# Antibody Fv design against a bacterial helix-turn-helix transcriptional regulator

Target, a bacterial helix-turn-helix transcriptional regulator: MDTLDSVFHALSDPTRRAILARLVQGEATVDQIRKPFEMSQPSVSRHLKVLEHAGLISTRIDGTSRPRRIEPAAFAAIEDWLEGYRAVWQANYARLDGVLEDLKQKDDAQ

Starting Fv, with heavy (HC) and light (LC) chains each numbered sequentially: VH: QITLKESGPTLVKPTQTLTLTCTVSGFSLTIYLVNWIRQPPGKALEWLGVILGGGITKYNAAFMSRLTITKDNSKNQVVLTMNNMDPVDTATYYCARLVPGPEDDEMSYWGQGTLVTVSS VL: DIQMTQSPSSLSASVGDRVTITCKASQDVESHLAWYQQKPGKAPKLLIYDASSRATGVPDRFSGSGYGTDFTFTISSLQPEDIATYFCQQDIIYPYTFGQGTKLEIK

A model of the two together, with the target as the first chain:
Amino acid sequence: MDTLDSVFHALSDPTRRAILARLVQGEATVDQIRKPFEMSQPSVSRHLKVLEHAGLISTRIDGTSRPRRIEPAAFAAIEDWLEGYRAVWQANYARLDGVLEDLKQKDDAQ
Amino acid sequence: QITLKESGPTLVKPTQTLTLTCTVSGFSLTIYLVNWIRQPPGKALEWLGVILGGGITKYNAAFMSRLTITKDNSKNQVVLTMNNMDPVDTATYYCARLVPGPEDDEMSYWGQGTLVTVSS
Amino acid sequence: DIQMTQSPSSLSASVGDRVTITCKASQDVESHLAWYQQKPGKAPKLLIYDASSRATGVPDRFSGSGYGTDFTFTISSLQPEDIATYFCQQDIIYPYTFGQGTKLEIK
Repeated sequence: MDTLDSVFHALSDPTRRAILARLVQGEATVDQIRKPFEMSQPSVSRHLKVLEHAGLISTRIDGTSRPRRIEPAAFAAIEDWLEGYRAVWQANYARLDGVLEDLKQKDDAQ
Repeated sequence: QITLKESGPTLVKPTQTLTLTCTVSGFSLTIYLVNWIRQPPGKALEWLGVILGGGITKYNAAFMSRLTITKDNSKNQVVLTMNNMDPVDTATYYCARLVPGPEDDEMSYWGQGTLVTVSS
Repeated sequence: DIQMTQSPSSLSASVGDRVTITCKASQDVESHLAWYQQKPGKAPKLLIYDASSRATGVPDRFSGSGYGTDFTFTISSLQPEDIATYFCQQDIIYPYTFGQGTKLEIK
């Protein structure tokens, strides 16, 4: 799963995760992204390139500005991977419910 | 050691399809992108395209009607296919890993290039 | 597409000279500007990325500056091994585009 590895690598950095959290709220220019992080523009630009290379964001031209935006489709690999774990947790809850129901029946019979 | 190497035919007839393979070593194609770039003799470099982590391709619009880029991460290969070749497509073709993010080496990596001549 | 225009197209200088090459983008590329050195028969070698950052192993005599549309590449003291063609390249938006090159020769 090359998409999953690419996305996890891009998300492995707390600055990049914070940049994405900002972009969930709407597209933003480098300046709008940079100011809250107290980072130089070149440092932010390098983080944005990692995110773009993973397909998590894109850049578009809007007159003189270059806003970055999130690409939701790129998150599908993580969603699919996590869904497998959700199924495991759901099965474990069903087993626990069964154990709790058995214990309740034993208590009632006593 | 990071390396990239282009392989494929060096002579193609007009209207034929060019297929070039970039074989990489020392890095994962699941993380790093390989760009295809060409240079006609005596002229500027022309970026052709790239395939991103989600399988999304980005192509130079001037070539996109006849250009396909695919990759196979398990084979460490990125493949360029360009249809309907013309003598003006004679160029040295490069595959390259361009400037990476802040936690990587601050370098770009280029293959040695392969000259493809298009003539009858 | 963003056109990258270099000036001059060729230039000749003596060893020890300060050499300056300019690159103009047709649209704002912010700091997404790289400079490459290419010797005959060889692939380009990255010298400067993000407008002003030197790539690994690049000597101090090479520098870059600029933001937006106007960029400058400087060799502070030309050395004989610096004979090459130099290119700028923008990587803000696809397609990435390159300048036409500046051929540098030593007198």

All structures and binding outcomes here are computer predictions, not measurements.

1. LC H32->L, in CDR-L1, scored far above the start and became the incumbent. Histidine had hydrogen-bonded to target S45 and R68 while resting against S45 and K49. Leucine gave up those bonds and lay against target S45, R46 and K49, suggesting that the aliphatic stems of the basic residues suited a nonpolar neighbour. Elsewhere, the HC V99 backbone bonded to target R46, which lost its salt bridge with HC E106.

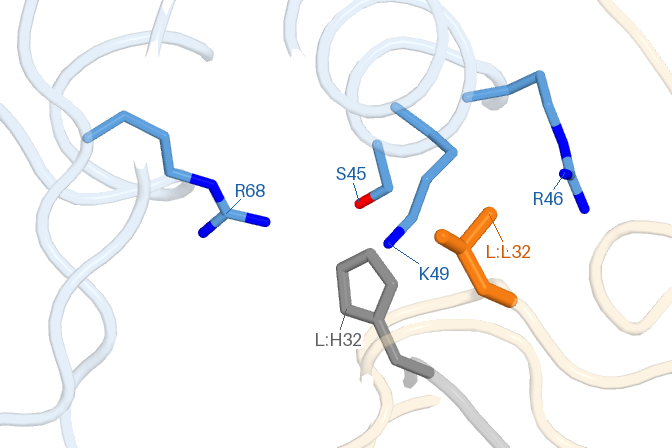
LC H32->L, with the old side chain gray, the new one orange, and target S45, R46, K49 and R68 blue. These views use one predicted model apiece and draw its polar contacts as dashes; some don't hold up in repeat predictions, and the text doesn't count them.

2. LC L32->N ranked lower than the incumbent. Asparagine made a hydrogen bond to target K49 but lacked leucine's close fit along S45, R46 and K49, and HC V99 let go of target R46. Nonpolar coverage appeared to be worth more here than a polar bond.

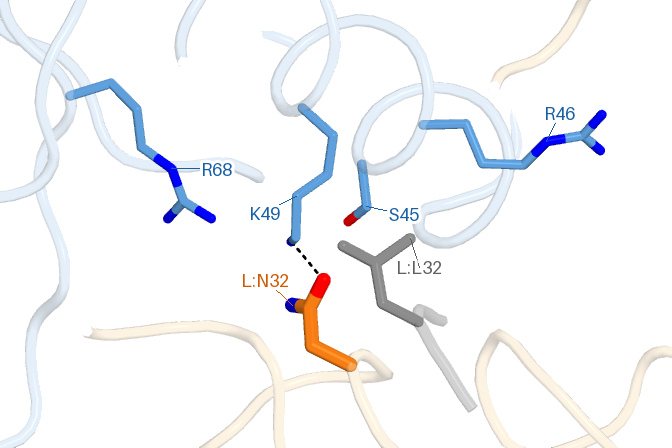
LC L32->N beside target S45, R46, K49 and R68.

3. HC V99->W / LC E30->I, in CDR-H3 and CDR-L1, was predicted to be severely damaging. Valine had contacted target R46, while glutamate had touched target V30, hydrogen-bonded to S45 and formed a salt bridge with R68. The candidate could not be placed reliably, leaving its contacts unknown. Losing the carboxylate was a plausible cause, but neither replacement was tested alone.

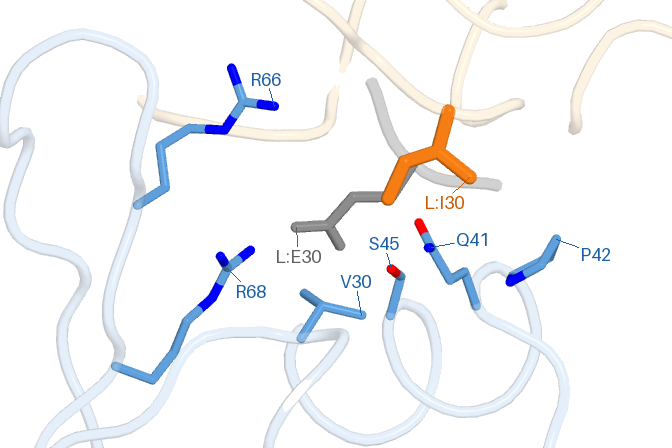
LC E30->I with target V30, S45, R66 and R68.

4. HC T30->L, in CDR-H1, scored below the incumbent. Leucine stayed against target D2 and D5 but could not reproduce threonine's hydrogen bond to D5. This acidic stretch of helix probably suited a small hydroxyl-bearing residue better than a larger hydrocarbon.

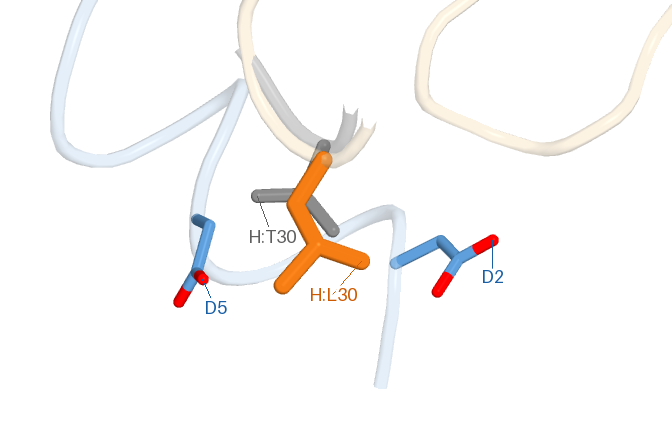
HC T30->L beside target D2 and D5.

5. HC T30->L / LC E30->F ranked far lower. No dependable binding geometry emerged, and the new side chains lacked the groups that had bonded to target D5, S45 and R68. Because the HC replacement alone had cost less, the further drop pointed to LC E30, whose pairing with target R68 may have helped to orient the Fv.

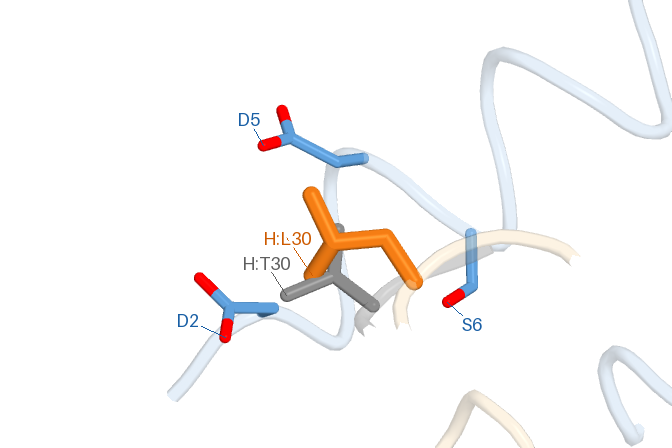
HC T30->L with target D2, D5 and S6.

6. HC V99->W / LC S31->D was predicted to be advantageous, and both replacements joined LC L32 in the incumbent. Tryptophan still leaned on target R46, though without valine's backbone hydrogen bond. In CDR-L1, serine's bond to the target P42 backbone gave way to aspartate's bonds with S43 and S45, serines being natural donors to a carboxylate. Neither replacement could be credited separately, but the result suggested that tryptophan alone had not sunk candidate 3.

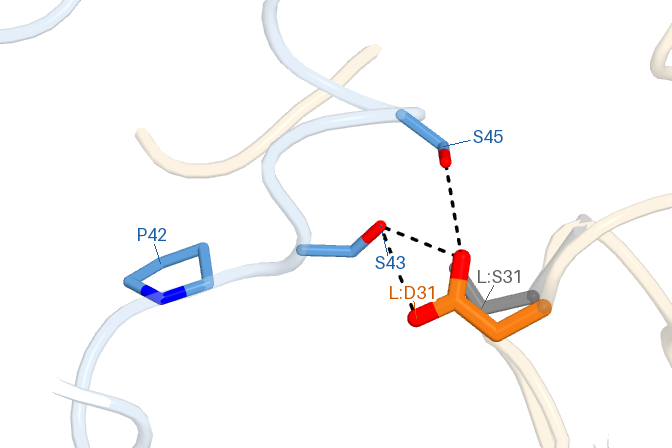
LC S31->D beside target P42, S43 and S45.

7. LC D31->L / LC D91->E scored below the new incumbent. Leucine touched target P42 in place of the hydrogen bonds to S43 and S45. In CDR-L3, glutamate preserved the salt bridge with target R46 and added a backbone bond to K49. The lost serine bonds were the likelier cost, although the longer acid could also have contributed.

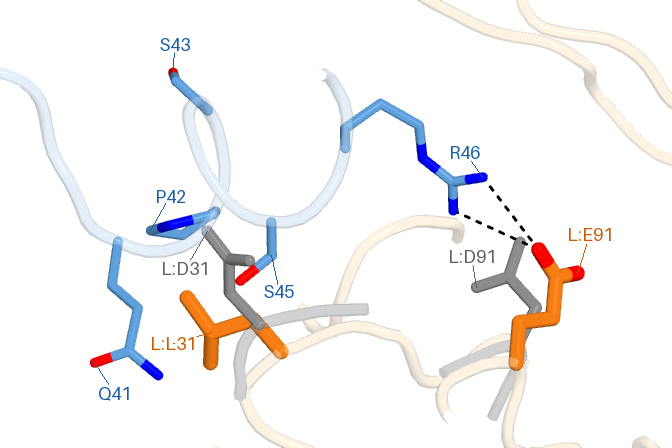
LC D31->L / LC D91->E with target P42, S43, S45 and R46.

8. HC P100->V, in CDR-H3, ranked lower. Proline had only grazed target R46 and V50, whereas valine made a backbone hydrogen bond to R46 and settled against V50 and H53. These added contacts did not explain the decline; proline's ring may have been holding the loop in a useful shape.

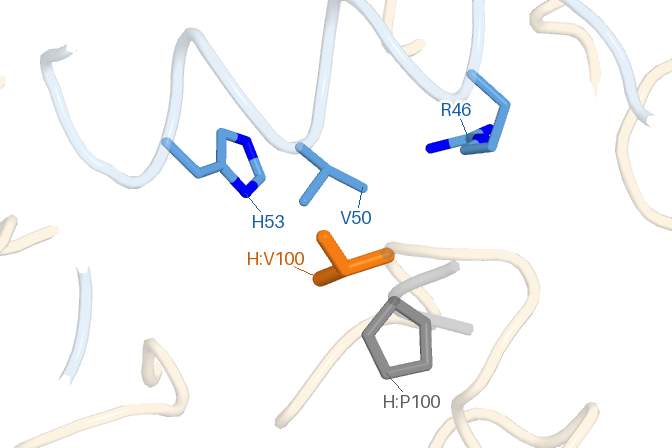
HC P100->V near target R46, V50 and H53.

9. HC I31->L, in CDR-H1, was predicted to be damaging. Isoleucine had spanned target D5 and H9, a helical turn apart, but leucine reached only D5. HC P102 also lost touch with target H47. With size and hydrophobicity nearly unchanged, the position of the side-chain branch seemed to matter.

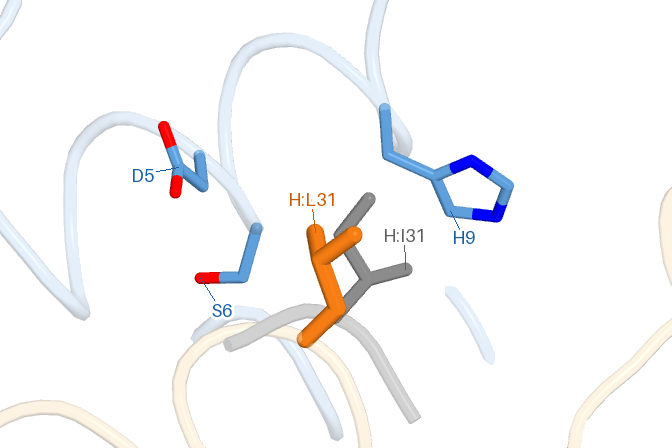
HC I31->L beside target D5, S6 and H9.

10. HC G101->E, in CDR-H3, was predicted to be tolerated, ranking about level with the incumbent, which was kept. Glycine had hardly met target R46 and V50; glutamate lay against V50 and hydrogen-bonded to H9. There was evidently room for a side chain, though the cost of desolvating a charge may have offset the new contacts.

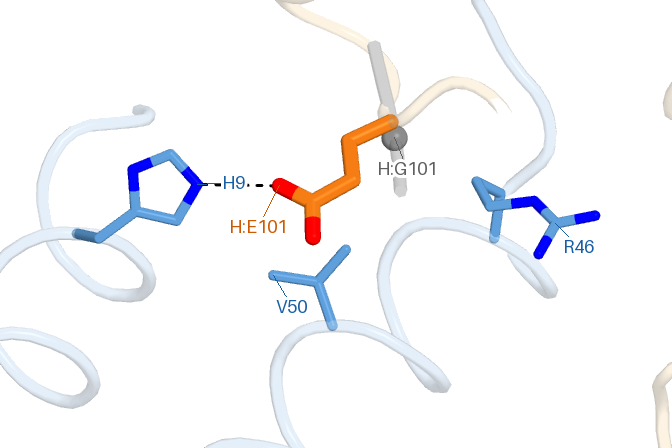
HC G101->E with target H9, R46 and V50.

11. HC Y32->F / LC L32->Y scored below the incumbent. The HC tyrosine had only brushed target H9, and phenylalanine found no lasting partner. The new LC tyrosine bonded to target R68 and the S45 backbone and stayed against S45 and K49, but lost leucine's contact with R46. The Fv shifted on the target, perhaps to accommodate that ring, although the HC replacement could not be excluded as a cause.

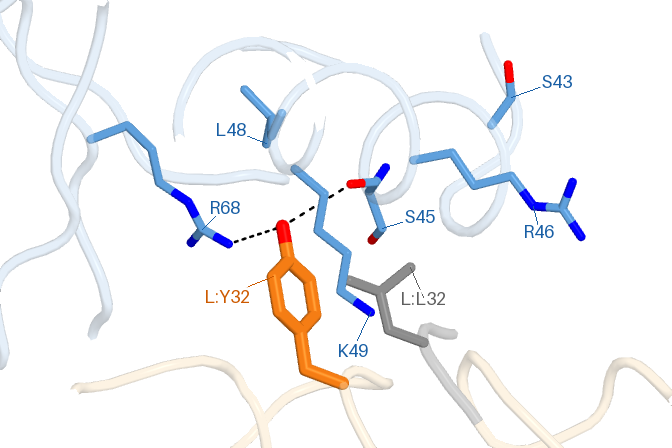
LC L32->Y among target S45, R46, K49 and R68.

12. LC D50->Q, in CDR-L2, ranked lower. Aspartate had sat against target S43 and R46, forming a salt bridge with the arginine. Neutral glutamate instead touched target P42 and bonded to its backbone, and the Fv changed position. The contacts gained elsewhere apparently did not make up for the lost charge pair.

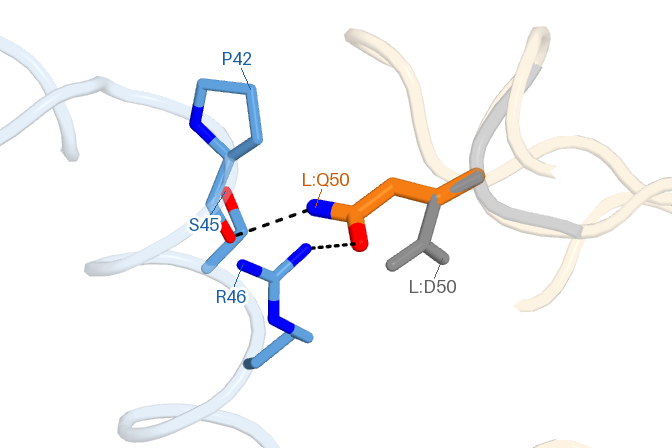
LC D50->Q near target P42, S45 and R46, with the old binder superposed on the new pose.

13. HC I31->G was predicted to be damaging. Removing the side chain ended the contacts with target D5 and H9, and neighbouring HC T30 lost its hold on target D5 too. Together with candidate 9, this suggested that isoleucine helped to seat CDR-H1 on the helix.

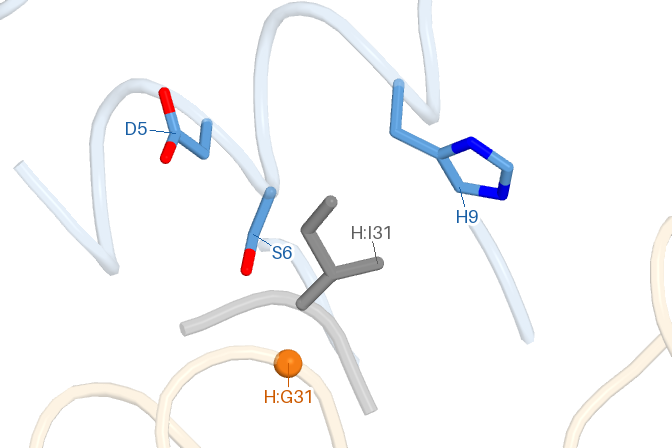
HC I31->G beside target D5, S6 and H9.

14. LC L32->H / LC D50->E scored far below the incumbent. The restored histidine touched target S45 and K49 but not R46. Glutamate kept the negative charge yet only skimmed target S45 and R46, without aspartate's salt bridge. Both replacements thus withdrew contact from the same arginine, a plausible reason for the large drop, though their shares were unknown.

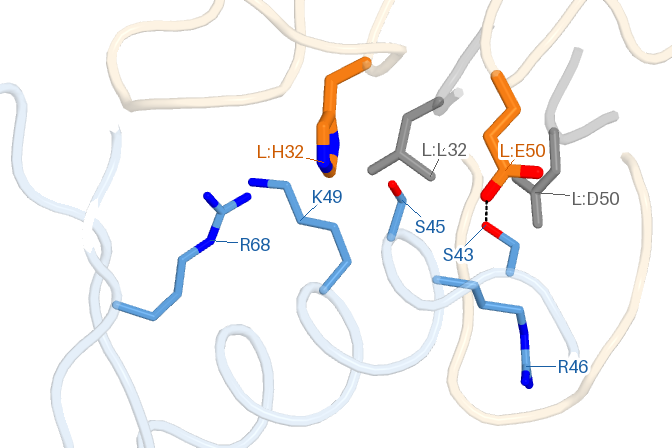
LC L32->H / LC D50->E with target S43, S45, R46 and K49.

15. HC G54->D / LC D50->H ranked far lower. In CDR-H2, glycine had lain at the fringe of target D2, T3 and S6; aspartate contacted T3, bringing a negative charge near an already acidic segment. Histidine remained against target R46 but made no salt bridge. Repulsion, the lost charge pair or both could have been responsible.

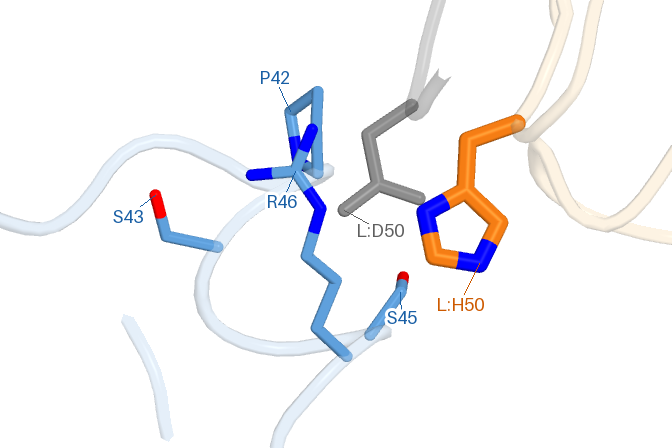
LC D50->H near target P42, S43, S45 and R46.

16. LC D28->Q / LC L32->S was predicted to be strongly damaging. In CDR-L1, glutamine retained the backbone bond to target R66 and added contact with T64. Serine traded leucine's fit along target S45, R46 and K49 for a hydrogen bond to K49. The resemblance to candidate 2 made serine the stronger suspect, without isolating it.

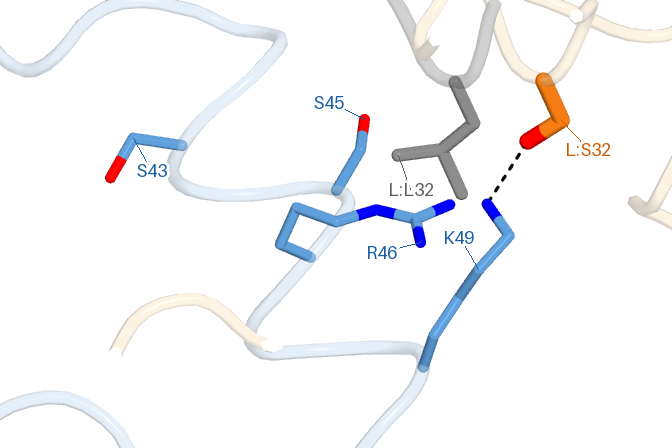
LC L32->S beside target S43, S45, R46 and K49.

17. HC W99->P / LC I92->D scored below the incumbent. Proline scarcely reached target R46, where tryptophan had rested. In CDR-L3, aspartate kept isoleucine's backbone bond to target K49 and added salt bridges with K49 and R66. Any benefit from these may have been outweighed by the missing aromatic surface or by proline's constraint on CDR-H3.

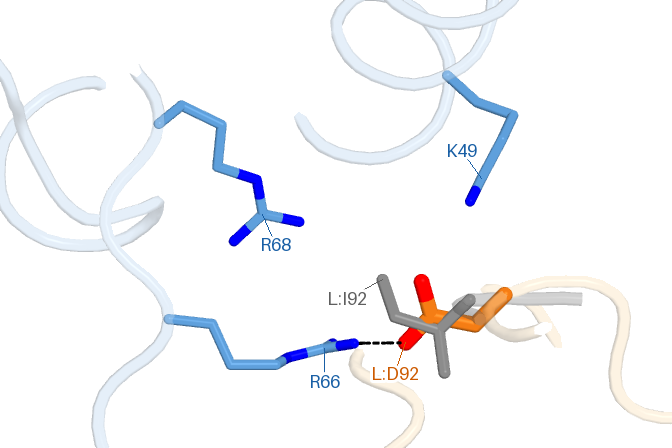
LC I92->D with target K49, R66 and R68.

18. HC Y32->I / LC D91->I ranked lower. The HC position lost only a faint contact with target H9, while the LC position exchanged its salt bridge with target R46 for a backbone bond to K49. CDR-H3 contacts also changed, with HC P100 engaging target R46 as HC W99 left it. The missing acid was a likely contributor, although the replacements were not separated.

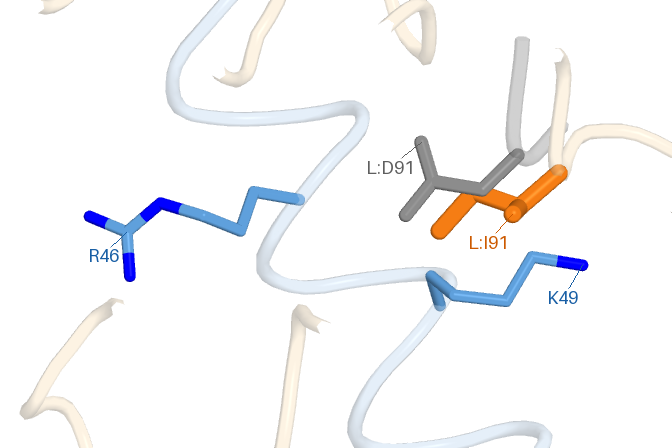
LC D91->I beside target R46 and K49.

The best design was candidate 6, which carried HC V99->W / LC S31->D / LC H32->L. It ranked far higher than the start, and its interface was predicted with confidence.

Final Fv: VH: QITLKESGPTLVKPTQTLTLTCTVSGFSLTIYLVNWIRQPPGKALEWLGVILGGGITKYNAAFMSRLTITKDNSKNQVVLTMNNMDPVDTATYYCARLWPGPEDDEMSYWGQGTLVTVSS VL: DIQMTQSPSSLSASVGDRVTITCKASQDVEDLLAWYQQKPGKAPKLLIYDASSRATGVPDRFSGSGYGTDFTFTISSLQPEDIATYFCQQDIIYPYTFGQGTKLEIK

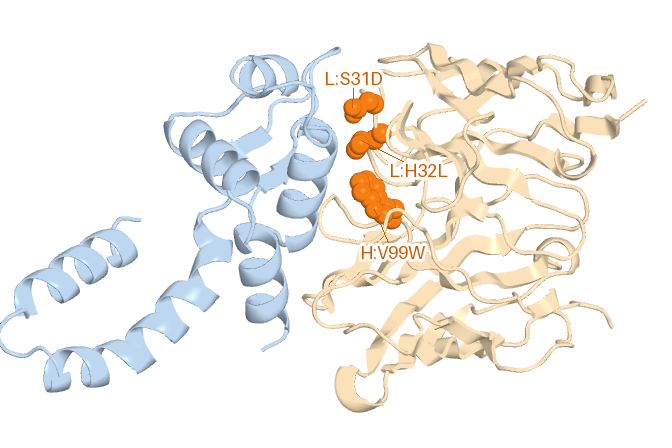
The final complex, with the target pale blue, the binder pale orange and side chains that differ from the start as orange spheres.

The predictions favored a binder that surrounded target R46 with both charge and nonpolar surface. Aspartates at LC 50 and LC 91 supplied the salt bridges, while HC W99 and LC L32 lay against the arginine. Leucine at LC 32 had the clearest individual support; every candidate with a polar or aromatic residue there ranked lower than its leucine counterpart. Nearby, the preferred designs carried acids at LC 30, for target R68 and S45, and at LC 31, for target S43 and S45. The evidence for these positions, as for HC 99 and LC 91, came only from paired replacements.

On the target's N-terminal helix, the predictions favored a small hydrogen-bonding threonine at HC 30 and a beta-branched isoleucine at HC 31. In CDR-H3, proline was preferred to valine at HC 100, while HC 101 accepted glutamate without gain. The changes to avoid, on this computed evidence, were hydrophobic residues at LC 30 or LC 31, neutral or longer side chains at LC 50, and trading contact with target R46 for extra bonds elsewhere.